The starting design was a 74-residue minibinder with three helices, and it had no reliably predicted position on its target, a SpoIIAA-like protein from Flavobacteriaceae.

Starting binder: MDQIKLLYTSVKALLELATHEASEMKKKGEDTKDLEELIDSAKALLQEYKDKGYINDEEAKKIIYELMDKYKNQ

Target, possibly one domain of the protein: MLTSISDLQVEATYKLDYATVYIYDYFMLSTVNEGVVFDKEKCNEFMSIANTYFKDKSFAYISLRNQSYTVDPTCYFYLRNLTNLKAMAIVSTKEIDFFNFNIENFFYKKNMKIFHDKKSAYIWINRVLKIKNY

Backbone model:
């Protein structure tokens, strides 16, 4: 039974000039650099990466918000069109990210939750995807 | 990045949605007065940010939540 993301095999790593994206078997996980505005162009790049690895299968996304950046909320119009993205988890310990979550969730209008740690987010996405023995 | 940029991008995004809705309501002959007043307030806030590089946090939050309430069930 797996208990930590650190024990999982990373299938691919994309080191972009504004973010790092890690690809796992059934989810992608990202960190975005300090001060970035996550706009439509960056969103399209994330969707392209996801399509490369998860076309035709269900997947989840974990956003690690350990640095301060801004998401253009209209990105969620495009992200919510990914019918195979079943769970979007936000991980943060910063109070401001709970306000941001309200706005982002308003635009996304799908299965999205905010968590204080990666372990809780990982447990949740596995439950949504009905993954056994995690 | 700070809260002011989040507030600005949120108001801008919601303003685009509200402007589209007001245009559709006018095509149907529906009353747009209340929505247009909120649109004007949002435009004034965005212009203040462009002019000063700063906006009032509480005013921006109020406009954001009023706009979100208009689209809560859409």
């Amino acid at each position: 039974m797996l208990t930590s993301i650190s024990d999982l095999q990373v299938e691919a790593t994309y080191k972009l000039d504004y973010a790092t994206v890690y690809i796992y078997d059934y989810f992608m996980l990202s960190t975005v650099n300090e001060g970035v505005v996550f706009d439509k162009e960056k969103c399209n790049e994330f969707m392209s990466i996801a399509n490369t690895y998860f076309k035709d299968k269900s997947f989840a996304y974990i956003s690690l918000r350990n640095q301060s950046y801004t998401v253009d909320p209209t990105c969620y119009f495009y992200l919510r069109n990914l019918t195979n993205l079943k769970a979007m988890a936000i991980v943060s310990t910063k109070e401001i990210d709970f306000f941001n979550f309200n706005i982002e969730n308003f635009f996304y209008k799908k299965n999205m939750k905010i968590f204080h740690d990666k372990k809780s987010a990982y447990i949740w996405i596995n439950r949504v995807l009905k993954i056994k023995n995690y | 990045m700070d809260q002011i940029k989040l507030l600005y991008t949120s108001v801008k995004a919601l303003l685009e949605l509200a402007t589209h809705e007001a245009s559709e309501m006018k095509k149907k002959g529906e009353d747009t007065k209340d929505l247009e007043e909120l649109i004007d307030s949002a435009k004034a806030l965005l212009q203040e940010y462009k002019d000063k590089g700063y906006i009032n946090d509480e005013e921006a939050k109020k406009i954001i939540y009023e706009l979100m309430d208009k689209y809560k069930n859409q």

Structures and binding changes alike were computed, not measured, and reflect how a model judged each variant's interface. Each variant was made from and compared with the best design so far, called the parent sequence. All mutations were in the binder.

## Variant 1

Thr9→Leu in helix 1 and Glu59→Ala in helix 3 gave a predicted gain. The binder now took up a defined position, with Leu9 lying against the target's Asp72 and Pro73, while Ala59 made no lasting contact. Leucine's longer nonpolar side chain plausibly suited the proline ring, although neither mutation was tested alone. Both were kept.

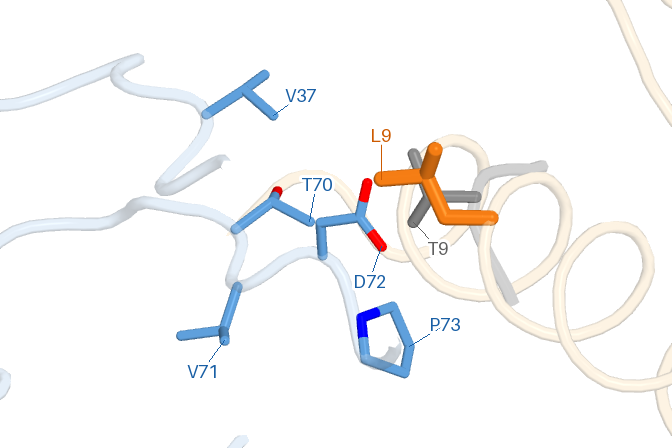
Thr9→Leu is shown with the old side chain in gray, the new one in orange, and target residues, including Asp72 and Pro73, in blue. Only one of the repeated predictions is pictured each time, with dashes for its possible hydrogen bonds; a bond that most other predictions lack is treated as absent in the text.

## Variant 2

Asp2→Arg, Glu16→Ile, Leu38→Gln and Tyr71→Met were together expected to help. Asp2 had only grazed the target's Thr70, whereas the longer Arg2 rested on target Ser68 and hydrogen-bonded to its backbone. Binder Leu17 also gained contact with target Phe107. Positions 16 and 38 did not engage the target, and Met71 lost the tyrosine's packing against target Phe106. The new helix 1 contacts may have outweighed that loss, and all four mutations entered the parent sequence.

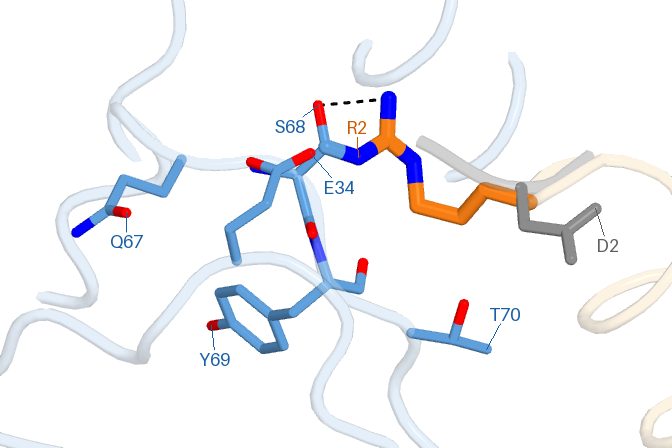
Asp2→Arg is shown near target Glu34, Ser68 and Thr70.

## Variant 3

The predicted effect of Arg2→His, Ser10→Ile, Ala13→Phe and Tyr65→Trp was strongly negative. The model could no longer place the binder reliably. In the parent sequence, Arg2 had bonded to target Ser68, Ala13 had sat against target Phe107, and Tyr65 had met target Phe99. A ring in place of the small Ala13 may have crowded the interface, but the other mutations could have contributed. None was kept.

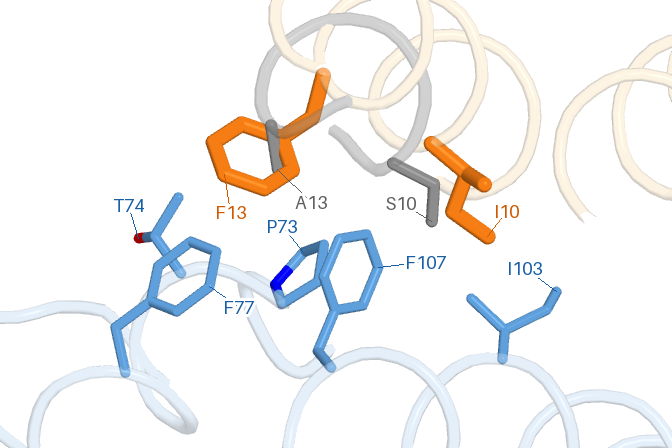
Ala13→Phe and Ser10→Ile appear with target Pro73, Phe77, Ile103 and Phe107.

## Variant 4

Leu9→Ala, Ser10→Trp, Ala13→Phe and Ile64→Trp made the design far less likely to bind, by the model, and were discarded. No dependable arrangement remained. Leu9, which had lain against target Asp72, was shortened, while large rings replaced three residues facing target Ile103 or Phe107. That much added bulk probably kept the helices from settling onto the hydrophobic patch.

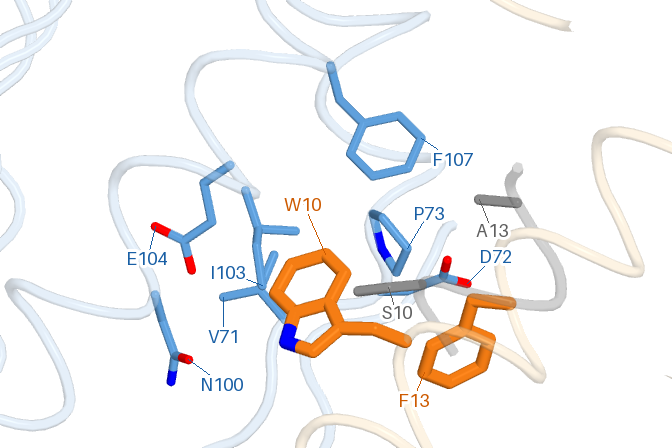
Ser10→Trp and Ala13→Phe are drawn beside target Pro73, Asn100, Ile103 and Phe107.

## Variant 5

With Lys5→Leu, Ser10→Ile, Lys12→Arg and Leu17→Glu, all in helix 1, the design was expected to be a stronger binder. Arg12 formed a salt bridge with target Asp72, where the lysine had found no regular partner. Glu17 kept the leucine's packing against target Phe77 and Phe107 and added salt bridges to target Arg80 and Lys109. Glutamate can do both because its charge sits at the end of a short nonpolar stem.

Ile10 packed against target Ile103, which serine had only brushed, while Leu5 retained little of the lysine's contact with target Val37 and Thr70. Elsewhere, binder Ala13, Ile16 and Met68 picked up target Pro73, Phe77 and Ile103, respectively, and binder Leu6 and Lys61 lost contacts. Charge pairing and nonpolar packing may both have contributed, and all four mutations were carried forward.

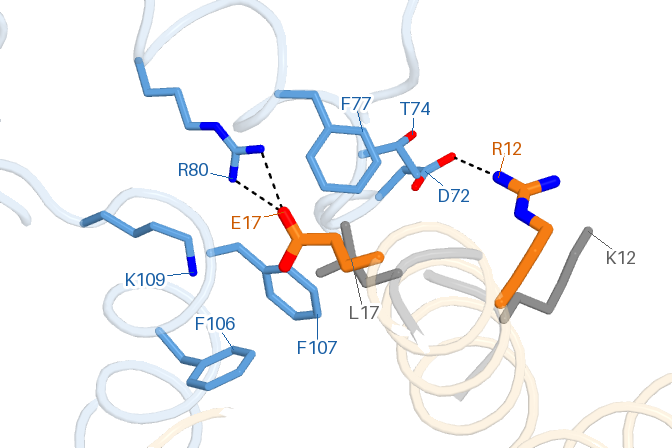
Leu17→Glu and Lys12→Arg are shown with target Asp72, Phe77, Arg80, Phe107 and Lys109.

## Variant 6

Leu5→Arg, Ala13→Glu, Leu14→Arg and Tyr65→Lys brought a large predicted loss, and the binder's placement became uncertain. Ala13 had faced target Pro73 and Phe107, Leu14 target Phe106 and Phe107, and Tyr65 target Phe99. Burying a charge against such nonpolar surfaces strips it of water without supplying a partner, a likely reason for the result. The parent sequence stayed as it was.

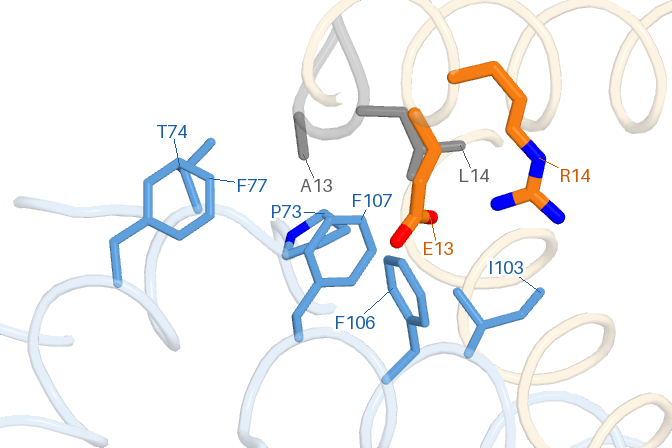
Leu14→Arg and Ala13→Glu are overlaid on the earlier design's pose, near target Pro73, Phe106 and Phe107.

## Variant 7

Arg2→Met, Leu6→Gly and Met71→Leu left predicted binding about unchanged and were not adopted. Met2 gave up the salt bridge that Arg2 by then made with target Glu34, and Gly6 kept only a trace of the leucine's contact with target Thr70. Leu71 lay against target Phe106, as Met71 did in this parent sequence. The contacts at the start of helix 1 therefore seemed to contribute little.

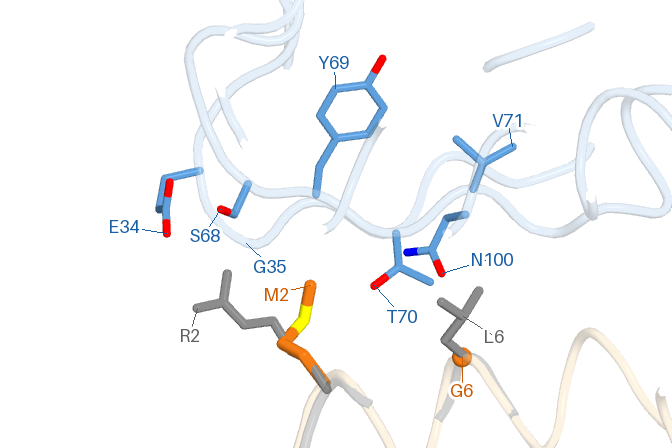
Arg2→Met and Leu6→Gly appear near target Glu34, Ser68 and Thr70.

## Variant 8

Arg2→His and Leu9→Ile were expected to hurt greatly and were dropped. His2 lost the salt bridge to target Glu34, and binder Leu6 came off target Thr70, although Ile9 still met target Asp72. Similar losses had been tolerated in variant 7, so the contacts explained this result poorly. Isoleucine branches closer to the backbone than leucine and may have fitted less well, but histidine could also have been responsible.

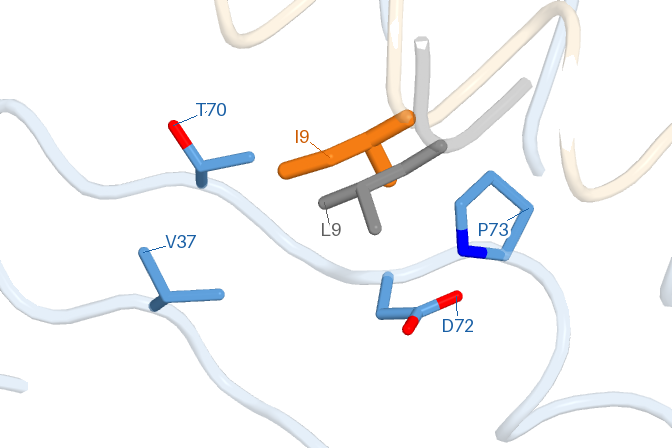
Leu9→Ile is drawn with target Val37, Thr70, Asp72 and Pro73.

## Variant 9

Leu5→Val with Arg12→Gln was expected to give a weaker binder. The shorter, neutral Gln12 lost the salt bridge to target Asp72, Val5 lost a faint contact with target Val37, and binder Met68 left target Ile103. The missing charge pair was the likeliest cause, though it was not tested separately. Neither mutation was retained.

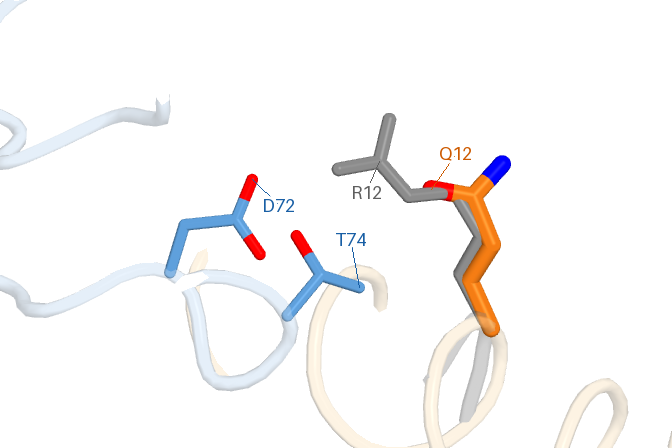
Arg12→Gln is shown beside target Asp72 and Thr74.

## Variant 10

For Asp34→Glu in helix 2 and Leu67→Met in helix 3, the predicted effect was positive. Neither position touched the target consistently before or after, so direct contacts offered no explanation. These conservative changes may have acted through the binder's own fold, since glutamate generally favors a helix more than aspartate does. Both joined the parent sequence.

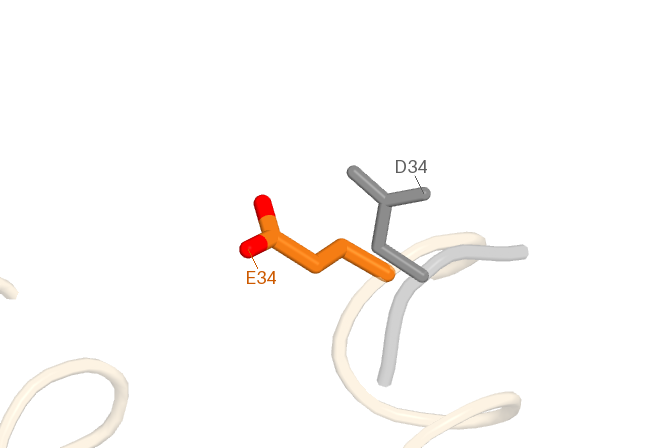
The binder's Asp34→Glu is shown, with no target residue near enough to draw.

## Variant 11

Glu30→Thr in a loop and Lys52→Thr in helix 2 were predicted to be roughly neutral. Both removed a charge at a position that stayed out of the interface, which was consistent with the lack of change. The parent sequence was retained.

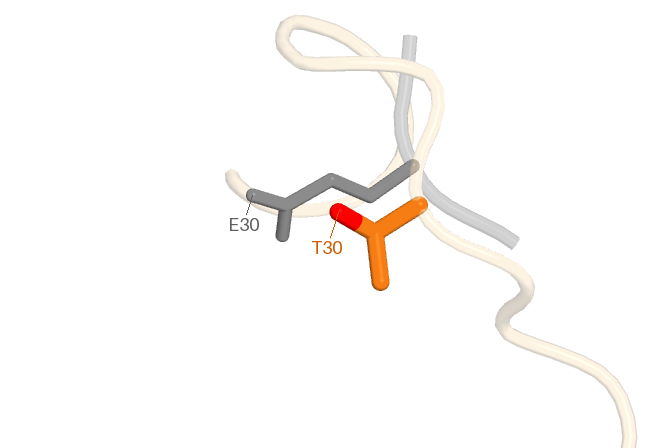
Glu30→Thr appears without target residues, none being close enough.

## Variant 12

Ile64→Phe and Tyr65→Leu in helix 3 made binding less likely, by the model. Phe64 reached target Ile103, which Ile64 no longer contacted in this parent sequence. However, Leu65 lost the tyrosine's packing against target Phe99, and binder Met68 and Lys72 separated from target Ile103 and Phe106, respectively. The new contact apparently did not make up for poorer packing along the helix, and the pair was set aside.

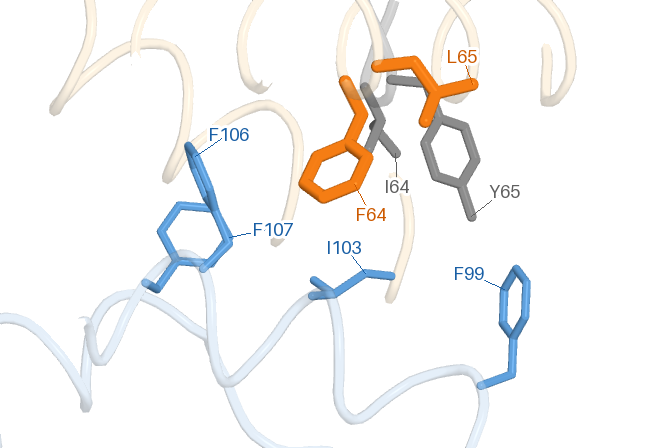
Ile64→Phe and Tyr65→Leu are drawn with target Phe99, Ile103, Phe106 and Phe107.

## Variant 13

Arg2→Ile, Leu14→Ile and Ile16→Tyr produced a large predicted loss and were not kept. Arg2 had skimmed target Gly35, Ser68 and Thr70, whereas Ile2 settled against target Phe99. Leu14 had spanned target Phe106 and Phe107, but Ile14 held only Phe107. Tyr16 preserved the contact with target Phe77. Helix 1 may have been seated less well, through either the new partner at position 2 or the altered branching at position 14.

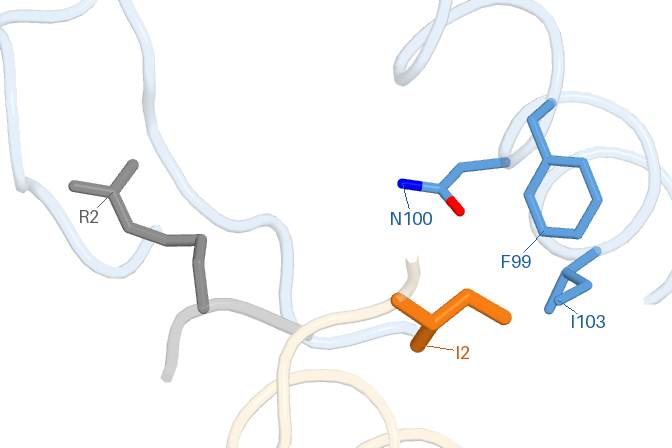
Arg2→Ile is shown near target Phe99, Asn100 and Ile103, with the old binder overlaid on the new pose.

## Variant 14

The design carrying Arg2→Leu, Leu5→Ser, Ile10→Phe and Ala13→Trp was expected to be a much weaker binder, and the model found no convincing place for it. Positions 2 and 5 had made only light contacts, but Ile10 had packed against target Ile103 and Phe107, and Ala13 against target Pro73 and Phe107. As in variant 4, rings on these neighboring helical turns probably overfilled the space. The mutations were discarded.

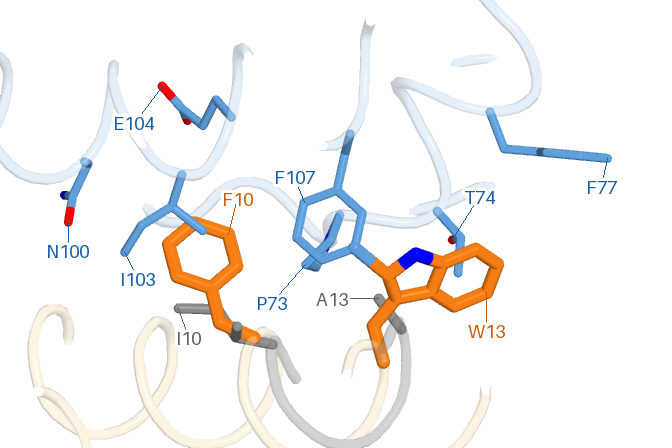
Ala13→Trp and Ile10→Phe appear with target Pro73, Phe77, Ile103 and Phe107.

## Variant 15

Arg2→Lys, Ile10→Phe, Arg12→Leu and Lys72→Leu had a strongly negative predicted effect, again leaving the binder without a reliable position. Leucine could not reproduce Arg12's salt bridge to target Asp72, and phenylalanine may have been too bulky where Ile10 had met target Ile103 and Phe107. The part played by the other mutations, including that of Lys72 beside target Phe106, was unclear. The parent sequence stood.

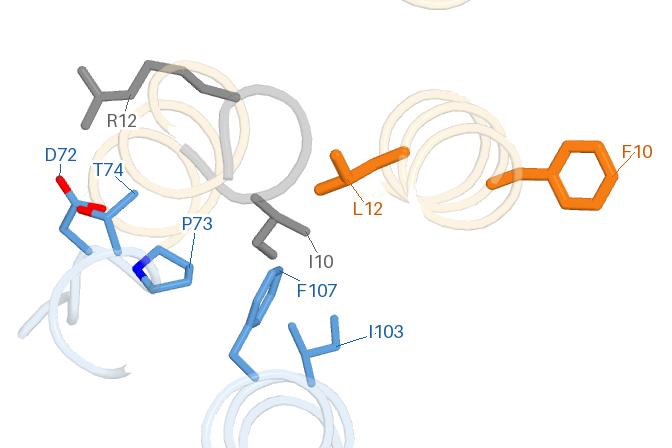
Ile10→Phe and Arg12→Leu are overlaid on the earlier design's pose, beside target Asp72, Ile103 and Phe107.

## Variant 16

Ala22→Val in helix 1, Tyr54→Asn in a loop and Lys61→Asn in helix 3 made the design more likely to bind, by the model. None of these positions held a persistent target contact before or after. Binder Glu17 did recover its packing against target Phe107, which had lapsed in the parent sequence. This suggested an indirect adjustment that could not be traced to any one mutation, and all three were carried forward.

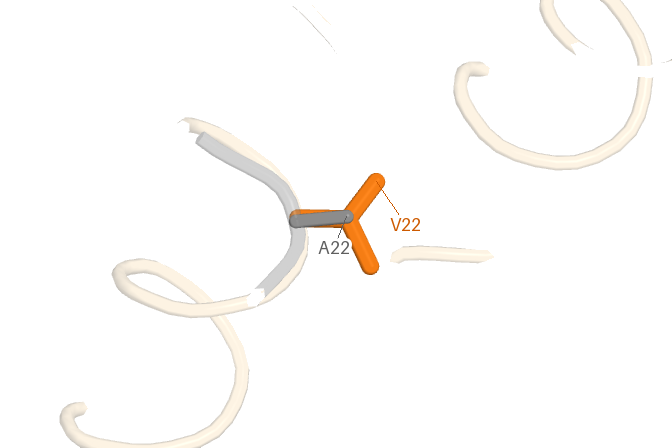
Ala22→Val is shown, with no target residue within drawing range.

## Variant 17

Arg2→His, Ile10→Trp, Tyr65→Phe and Met68→Phe were expected to hurt severely and were not adopted. Trp10 reached beyond target Ile103 to Pro73 and Asn100, and Phe68 kept the methionine's contacts with target Ile103 and Phe106. However, the binder shifted, His2 lacked the arginine's hydrogen bond to target Ser68, and Phe65 lost light contacts with target Phe99 and Ile103. The tryptophan may have made room for itself by displacing the binder, so that touching more of the target did not mean fitting it better.

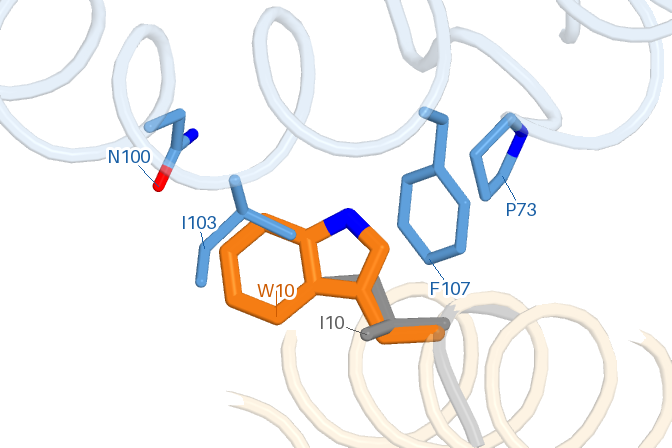
Ile10→Trp is drawn with target Pro73, Asn100, Ile103 and Phe107.

## What the predictions favored

Variant 16 was the best design overall, combining the mutations of variants 1, 2, 5, 10 and 16. Its interface was modelled with confidence, and it was expected to be a far stronger binder than the starting design.

Final binder: MRQILLLYLIVRALLIEATHEVSEMKKKGEDTKELEEQIDSAKALLQEYKDKGNINDEAANKIIYEMMDKMKNQ

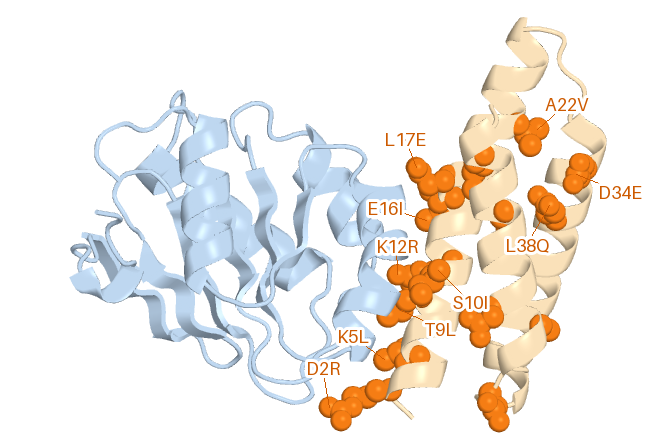
The final complex is shown with the target in pale blue, the binder in pale orange, and side chains that differ from the start as orange spheres.

The predictions favored a nonpolar face of small and medium side chains on helix 1. Binder Leu9 lay against target Asp72, Ile10 against target Ile103, Ala13 against target Pro73 and Phe107, Leu14 against target Phe106 and Phe107, and Ile16 against target Phe77. Helix 3 added the long, flexible Met68, Met71 and Lys72 around target Phe106, with Met68 also reaching target Ile103. Charges were favored where they found partners: Arg12 with target Asp72, and Glu17 with target Arg80 and Lys109. The contacts of binder Arg2 and Leu6 with target Ser68 and Thr70 appeared more dispensable.

The predictions disfavored designs with aromatic rings at binder positions 10 or 13, charges at 13 and 14, a neutral residue at 12, isoleucine at 9 or 14, histidine at 2, or a replacement for Tyr65. Because these mutations always came with others, each caution remained an inference. Overall, the model preferred compact nonpolar side chains against the target's aromatic patch, with complementary charges at its edges.